Engineer: The surface this nanobody covers is a helix and a neighbouring strand on an IrrE N-terminal-like domain-containing protein from unclassified Kyanoviridae.

The target, possibly one domain of that protein, is: MNYKQFLRESTEKQIKSFTEFVKDYLELDSLPKIVVINDPKFSIENKTFGCFDLMNDVIKIQISNRHPLDVFRTLAHELVHFQQKKSGKEMSGETGSDCENEANSVAGEILRHYTKTVSNHGYK

The starting nanobody is: DVQLQASGGGSVQAGGSLRLSCVASQNISSDSSGGWYRQVPGSQRERVALIFEMIEYEAGSVEGRFTISRDNAKNSIYLQMNNLKPEDSAVYYCRAKGSKKYWGQGTQVTVSS

Computed backbone of the complex, before any changes:
């Protein structure tokens, strides 16, 4: 699938497709709820484009005025936090923590793999 | 074809709550999508919430005040509307997968200041 075709799919379908890719990549047994927020105030008020609610297993991501790959990087980051919780890791959420560093590193790796896969197969 | 019946609208003071219901004529599969839309006279119909598998969508205009949910046992999709504002006044419609030619009957929500 070329980039123009990708942009024609609904945001929800794009997010579902990417989430299933990440599920396979991280070998997850289940997925959290994903709340897609089309409101730039969310990012301003929370000083973040996404978060993972440890208590309810909910990911929230803001999509307004964002490139799809930036949204996907945020989503991958939060899905790594879901994996960390499921594995019993202590979740502090502090900048620079081992969990946060891992989430940033793995999200970058996931995105690199995803973009090569989409580019090479030009698909859906 | 799935036929939809929307209900639960009415008049409420600003800051109040309403729960809208959308009952389908046939079973809705667990992986089906469902959505709520609203329309004010003279405006285009706006999608305010959608549920699609594990994904929920929230329109920015509702500022996190609306929650969509689904009860497959009752073939129903719900919209919980909290902290209502006069600008939420509209006719609300529901849709589900397989109902593209049936909007549901629509239900009027009127929020007074």
């Amino acid at each position: 699938m070329n980039y123009k075709q990708f942009l024609r799919e609904s945001t929800e379908k794009q997010i579902k497709s990417f989430t299933e890719f990440v599920k396979d990549y991280l070998e997850l047994d289940s997925l959290p709820k994903i709340v897609v927020i089309n409101d730039p105030k969310f990012s301003i008020e929370n000083k973040t484009f996404g978060c993972f609610d440890l208590m309810n297993d909910v990911i929230k991501i803001q999509i307004s005025n964002r490139h799809p790959l930036d949204v996907f990087r945020t989503l991958a980051h939060e899905l790594v936090h879901f994996q960390q919780k499921k594995s019993g890791k202590e979740m502090s959420g502090e900048t620079g923590s081992d969990c946060e560093n891992e989430a940033n590193s793995v999200a970058g790796e996931i995105l690199r793999h995803y973009t090569k896969t989409v580019s090479n197969h030009g698909y859906k | 074809d799935v036929q939809l019946q929307a209900s639960g609208g009415g008049s409420v003071q600003a800051g109040g709550s309403l729960r809208l219901s959308c009952v389908a004529s046939q079973n809705i599969s667990s992986d089906s999508s469902g959505g709520w839309y609203r329309q004010v006279p003279g405006s285009q119909r706006e999608r305010v919430a959608l549920i699609f598998e594990m994904i929920e969508y929230e329109a920015g205009s509702v500022e996190g005040r609306f929650t969509i949910s689904r009860d497959n046992a009752k073939n129903s999709i719900y919209l919980q509307m909290n902290n209502l504002k006069p600008e939420d006044s509209a006719v609300y419609y529901c849709r589900a997968k397989g109902s593209k030619k049936y909007w549901g009957q629509g239900t009027q929500v009127t929020v007074s200041s």

How do they meet?

Analyst: Mostly through CDR2. Numbering each chain sequentially, binder residues 54, 56 and 58 make backbone hydrogen bonds with target I34, V36 and N38, like an added strand. Binder L50, F52 and I55 rest against the helix, around target E12, I15 and K16. All structures and outcomes here are computed predictions, untested by experiment.

Engineer: Take the starting nanobody as the running best. What does Y57H do in CDR2?

Analyst: Predicted affinity decreases. The tyrosine lies against target V36 and N38 and hydrogen bonds to N38, whereas the mutant has no reliable pose. A smaller, more polar ring may cover V36 less well.

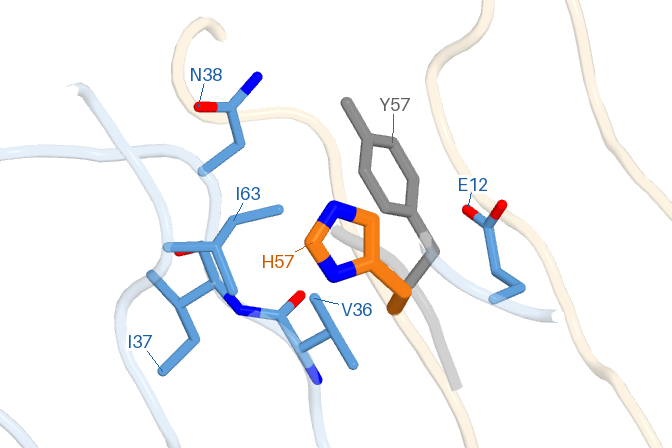
Y57H, overlaid on the earlier pose, near target E12, V36 and N38, with the old side chain gray, the new one orange and target residues blue. The close-ups each come from a single predicted structure, whose polar contacts are dashed; a bond that most other predictions lack is treated as absent in the text.

Engineer: And A59L, at the end of CDR2?

Analyst: It is predicted to be damaging. The alanine only grazes target N38, and with leucine the binding position becomes uncertain. So slight a contact doesn't explain the loss.

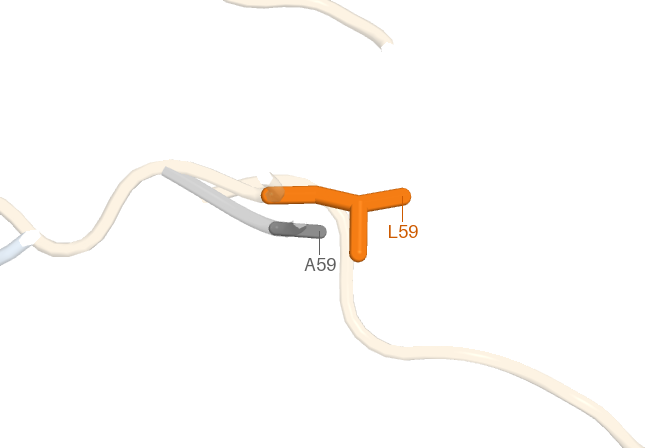
A59L, with no target residue near enough to draw.

Engineer: What about F52K?

Analyst: Predicted affinity falls. The phenylalanine rests on target E12 and K16, and the mutant has no dependable placement. Lysine could pair with E12, but it may also be repelled by K16.

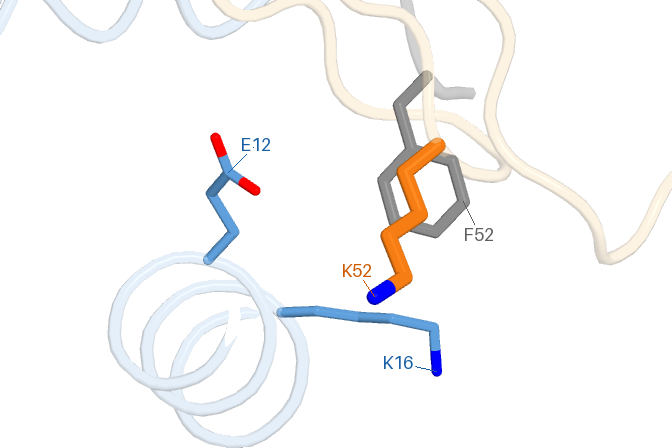
F52K beside target E12 and K16.

Engineer: Suppose F52Y, Y57W and A59G come together.

Analyst: The combination is predicted to be damaging. It alters residues touching target E12, K16, V36 and N38, and leaves no trustworthy pose. Larger rings or a looser backbone could matter, but no single swap can be blamed.

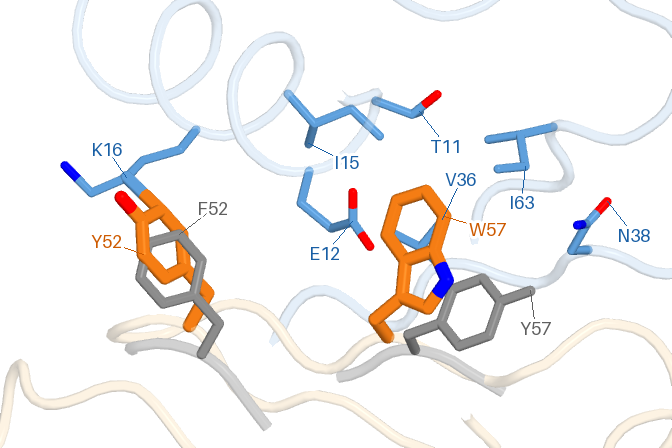
Y57W and F52Y among target E12, I15, K16, V36 and N38.

Engineer: How about L50V, I55N and E56D?

Analyst: Predicted affinity drops. Originally L50 touches target E12, I55 covers target I15 and K16, and E56 forms a salt bridge with target K33. The mutant cannot be placed with confidence. Shorter reach or polarity against I15 might be responsible, though the effects are inseparable.

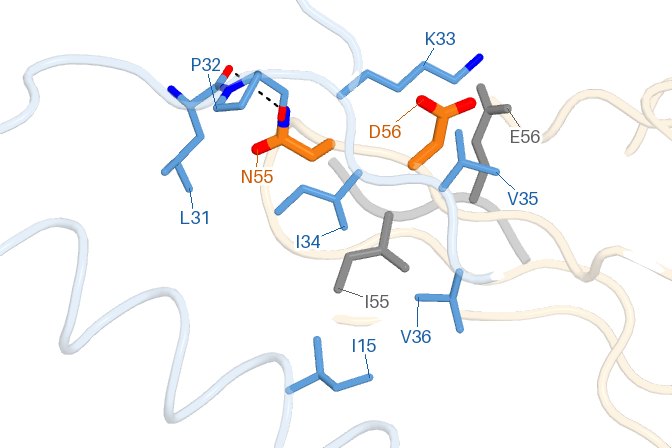
E56D and I55N near target I15, K33, I34 and V36.

Engineer: What happens with F52P?

Analyst: This swap is predicted to be damaging. The ring against target E12 and K16 goes, and no clear pose emerges. Proline restricts the backbone and removes its amide hydrogen, which may distort CDR2 here.

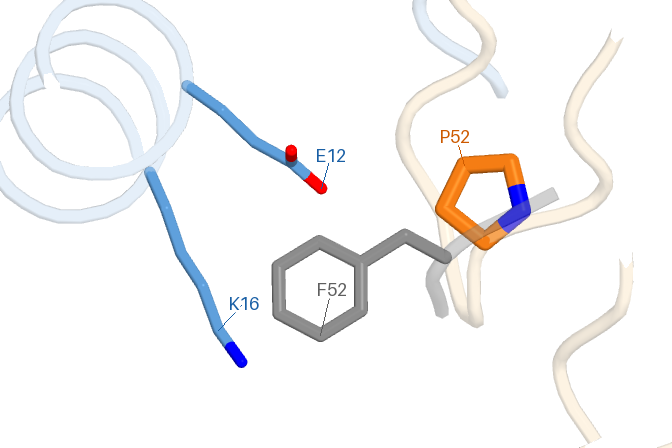
F52P next to target E12 and K16.

Engineer: And A59M?

Analyst: Predicted affinity decreases. Methionine replaces alanine's faint touch on target N38 and, like leucine, leaves the pose unresolved. Perhaps the loop accommodates long side chains poorly here, but the contacts don't show that.

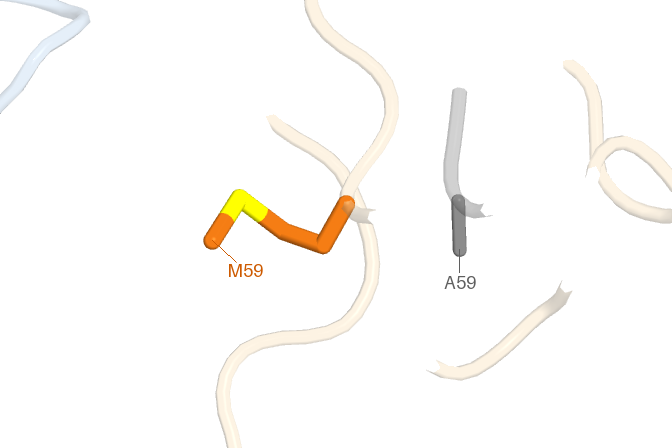
A59M, with no target residue close enough to show.

Engineer: What does E58I do along the target strand?

Analyst: Predicted affinity increases, and this mutant becomes the running best. Position 58 keeps its backbone bond to target V36 but loses the one to N38, and Y57 loses its hydrogen bond to N38 too. Binder framework residue E63 now leans on target I37. Isoleucine favors strand geometry and suits hydrophobic neighbours, which plausibly outweighs the lost bonds.

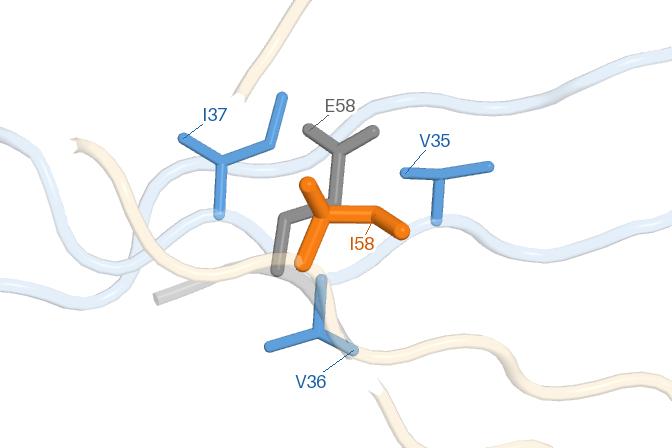
E58I alongside target V35, V36 and I37.

Engineer: With I58 in place, what about M54P?

Analyst: It is predicted to be advantageous and joins the running best. Proline keeps the backbone bond to target I34 and packs against target L31 instead of I34. Binder E53 trades its packing and salt bridge with target K16 for a hydrogen bond involving the backbone. Proline may hold this bend in a suitable shape.

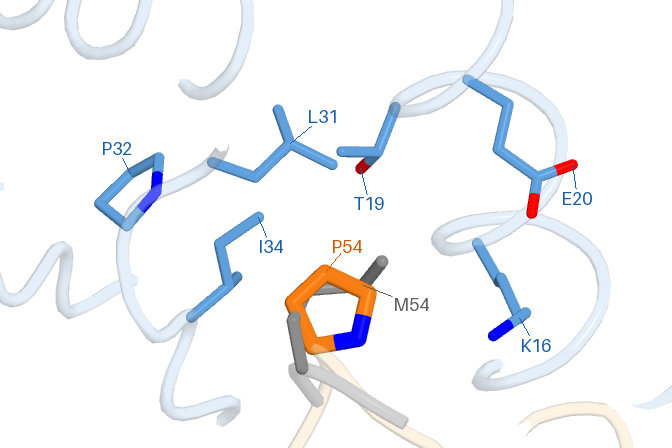
M54P near target K16, L31, P32 and I34.

Engineer: And F52Y on its own?

Analyst: It is predicted to be tolerated, without a gain, so F52 stays. In the running best, the ring touches target E12, K13 and K16. Tyrosine does the same, and its hydroxyl seems to add nothing.

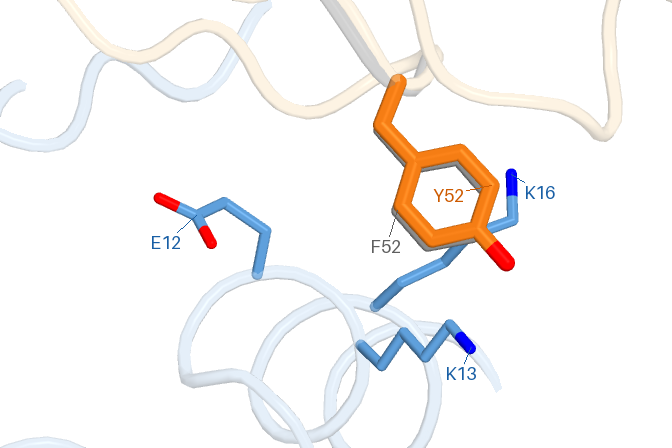
F52Y against target E12, K13 and K16.

Engineer: What about the smaller F52V?

Analyst: Predicted affinity is essentially unchanged, and the swap isn't kept. Valine gives up the ring's contacts and only brushes target K16. Binder Y57 moves from target N38 to V36 and hydrogen bonds to the backbone of target E12, while I58 meets target V35. These shifts may compensate, so a ring at 52 appears dispensable.

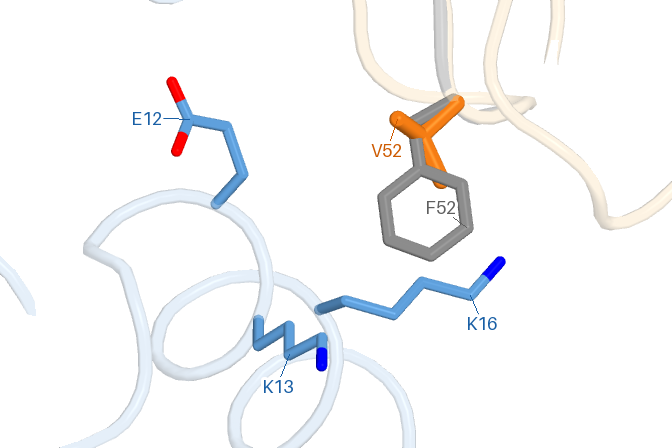
F52V with target E12, K13 and K16.

Engineer: How does a mutant with L50Y, F52W and Y57K fare?

Analyst: Predicted affinity decreases sharply. The new rings keep their predecessors' helix contacts, and K57 leaves target N38 to touch V36 and form a salt bridge with target E12. However, I58 loses its backbone bond to V36, and binder E63 loses a salt bridge with target K60. Disturbed strand pairing is a plausible cause, though it can't be assigned to one swap.

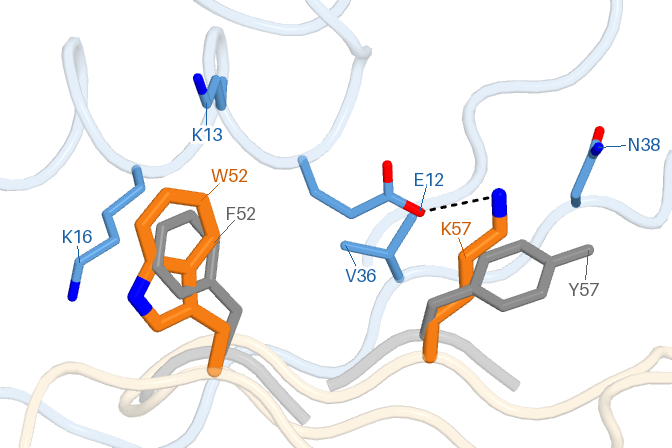
F52W and Y57K around target E12, K13, K16, V36 and N38.

Engineer: What does S30E do in CDR1?

Analyst: It is predicted to be neutral. Neither serine nor glutamate makes lasting contact with the target, so the added charge has no evident partner. The running best stands.

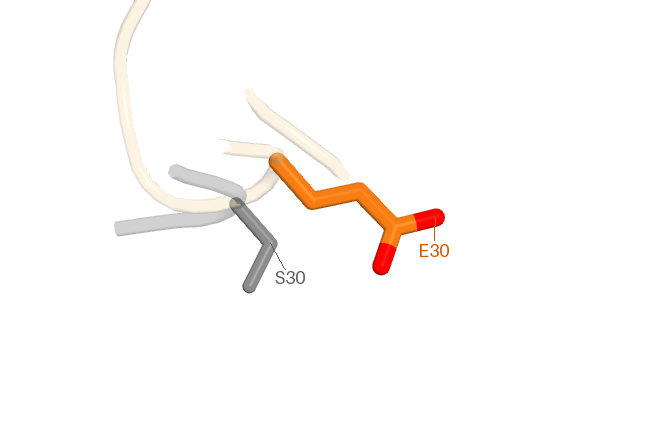
S30E, with no target residue within drawing range.

Engineer: And L50W?

Analyst: Predicted affinity holds about level, so L50 remains. Tryptophan loses leucine's contact with target E12, while I58 gains one with target V35. Either those offset each other or position 50 contributes little.

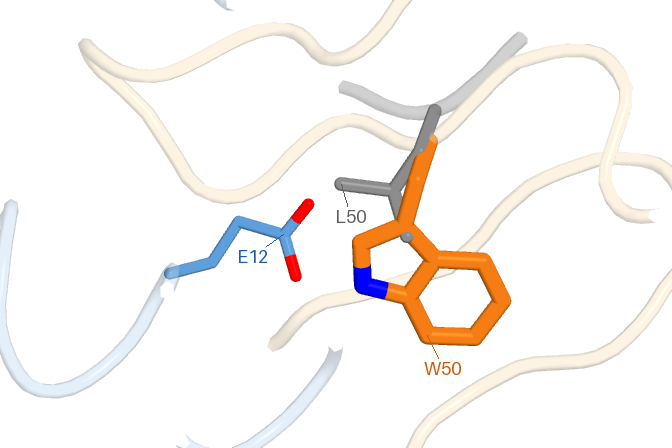
L50W and target E12.

Engineer: What if the proline changes, with P54V?

Analyst: That is predicted to be damaging. Valine keeps the contact with target L31 and the backbone bond to target I34. But L50 leaves target E12, and E53 reverts to its salt bridge with target K16. Since proline outdoes both valine and methionine, its backbone constraint probably matters more than hydrophobicity alone.

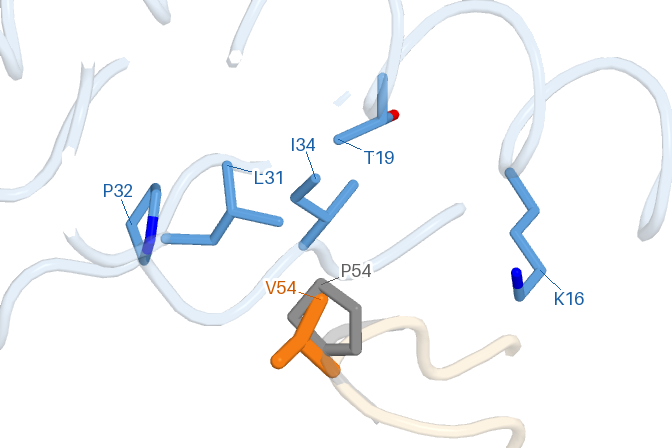
P54V near target K16, L31, P32 and I34.

Engineer: How about I55Y?

Analyst: Predicted affinity falls steeply. Isoleucine nestles among target I15, K16 and I34, between helix and strand, whereas tyrosine leaves no credible pose. The space is probably too tight for a long, rigid ring.

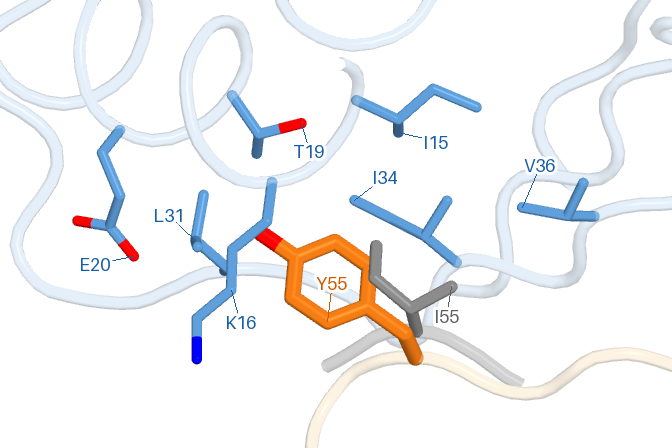
I55Y among target I15, K16, T19, L31 and I34.

Engineer: And Y57F?

Analyst: Predicted affinity rises, making this the running best. The tyrosine, already without its hydrogen bond, rests on target N38. Phenylalanine lies against target E12 and V36 instead. Dropping the hydroxyl may let the ring settle between helix and strand, consistent with the more polar histidine faring poorly.

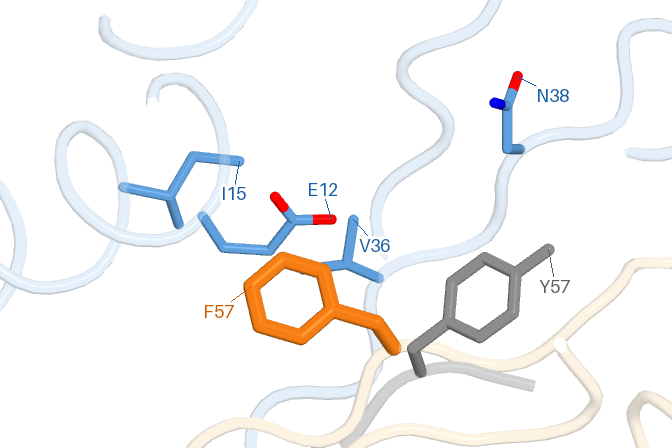
Y57F among target E12, I15, V36 and N38.

Engineer: What about F52Y, I55Y and F57H together?

Analyst: They are predicted to be severely damaging. The original residues cover the helix and target I34 and V36, and the mutant has no convincing pose. F52Y alone is tolerated in the earlier prediction, so tyrosine at 55 and histidine at 57, each unfavorable separately, are the likelier causes.

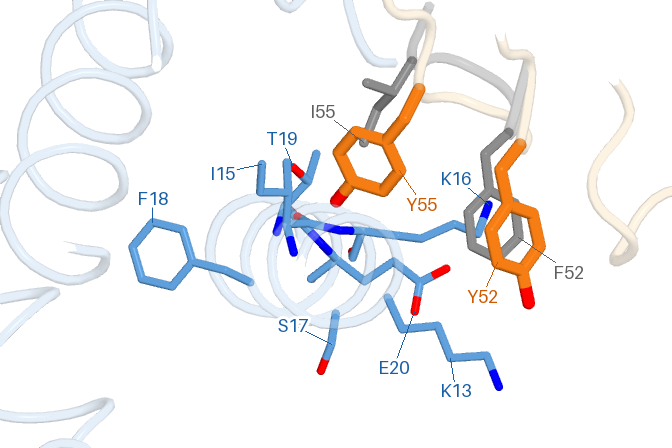
I55Y and F52Y, overlaid on the earlier pose, near target K13, I15, K16 and T19.

Engineer: And F52I and E56V, with K97E in CDR3?

Analyst: Predicted affinity increases, and all three enter the running best. I52 keeps contact with target E12 and K16 but not K13. V56 gives up the salt bridge with target K33, yet still touches it, adds target V35, and retains backbone bonds to target I34 and V36. E97 just grazes target K13, where lysine had no stable contact, and I55 now reaches target T19. Valine's strand preference or the charge reversal near a lysine could help, but neither is isolated.

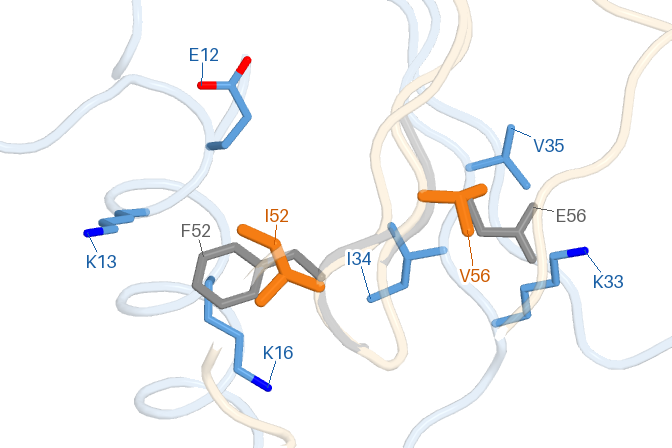
E56V and F52I near target E12, K16, K33, I34 and V35.

Engineer: Which design is best overall?

Analyst: The one carrying F52I, M54P, E56V, Y57F, E58I and K97E. Its predicted affinity is far above the starting nanobody's, and its interface is modelled confidently.

Its sequence is: DVQLQASGGGSVQAGGSLRLSCVASQNISSDSSGGWYRQVPGSQRERVALIIEPIVFIAGSVEGRFTISRDNAKNSIYLQMNNLKPEDSAVYYCRAEGSKKYWGQGTQVTVSS

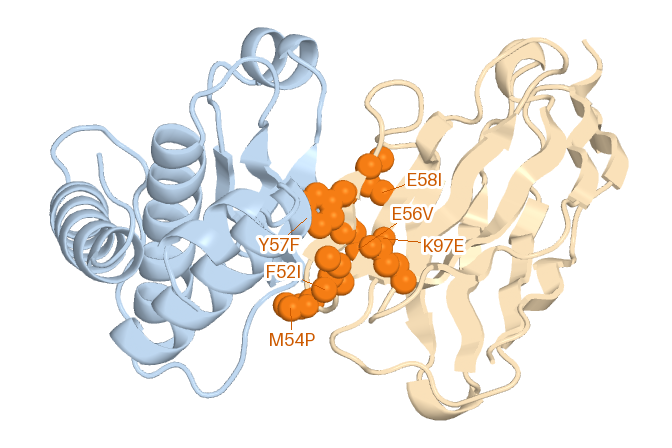
The whole final complex, with the target pale blue, the binder pale orange and side chains that differ from the start as orange spheres.

Engineer: So what does this target want from a binder?

Analyst: The predictions favor a CDR2 that pairs its backbone with target I34 and V36 through positions 54, 56 and 58. They favor proline at 54, against target L31, and branched hydrophobic residues at 56 and 58, although valine at 56 appears only in combination. Between helix and strand, they favor isoleucine at 55, on target I15, K16, T19 and I34, and phenylalanine at 57, on target E12, I15 and V36. Position 52 accepts aromatic or branched hydrophobic side chains. At the edges, binder R47 and E63 keep salt bridges with target E12 and K60.

The swaps to avoid are lysine or proline at 52, tyrosine at 55, histidine at 57, and leucine or methionine at 59. Overall, the predictions favor intact strand pairing and snug nonpolar packing over extra salt bridges.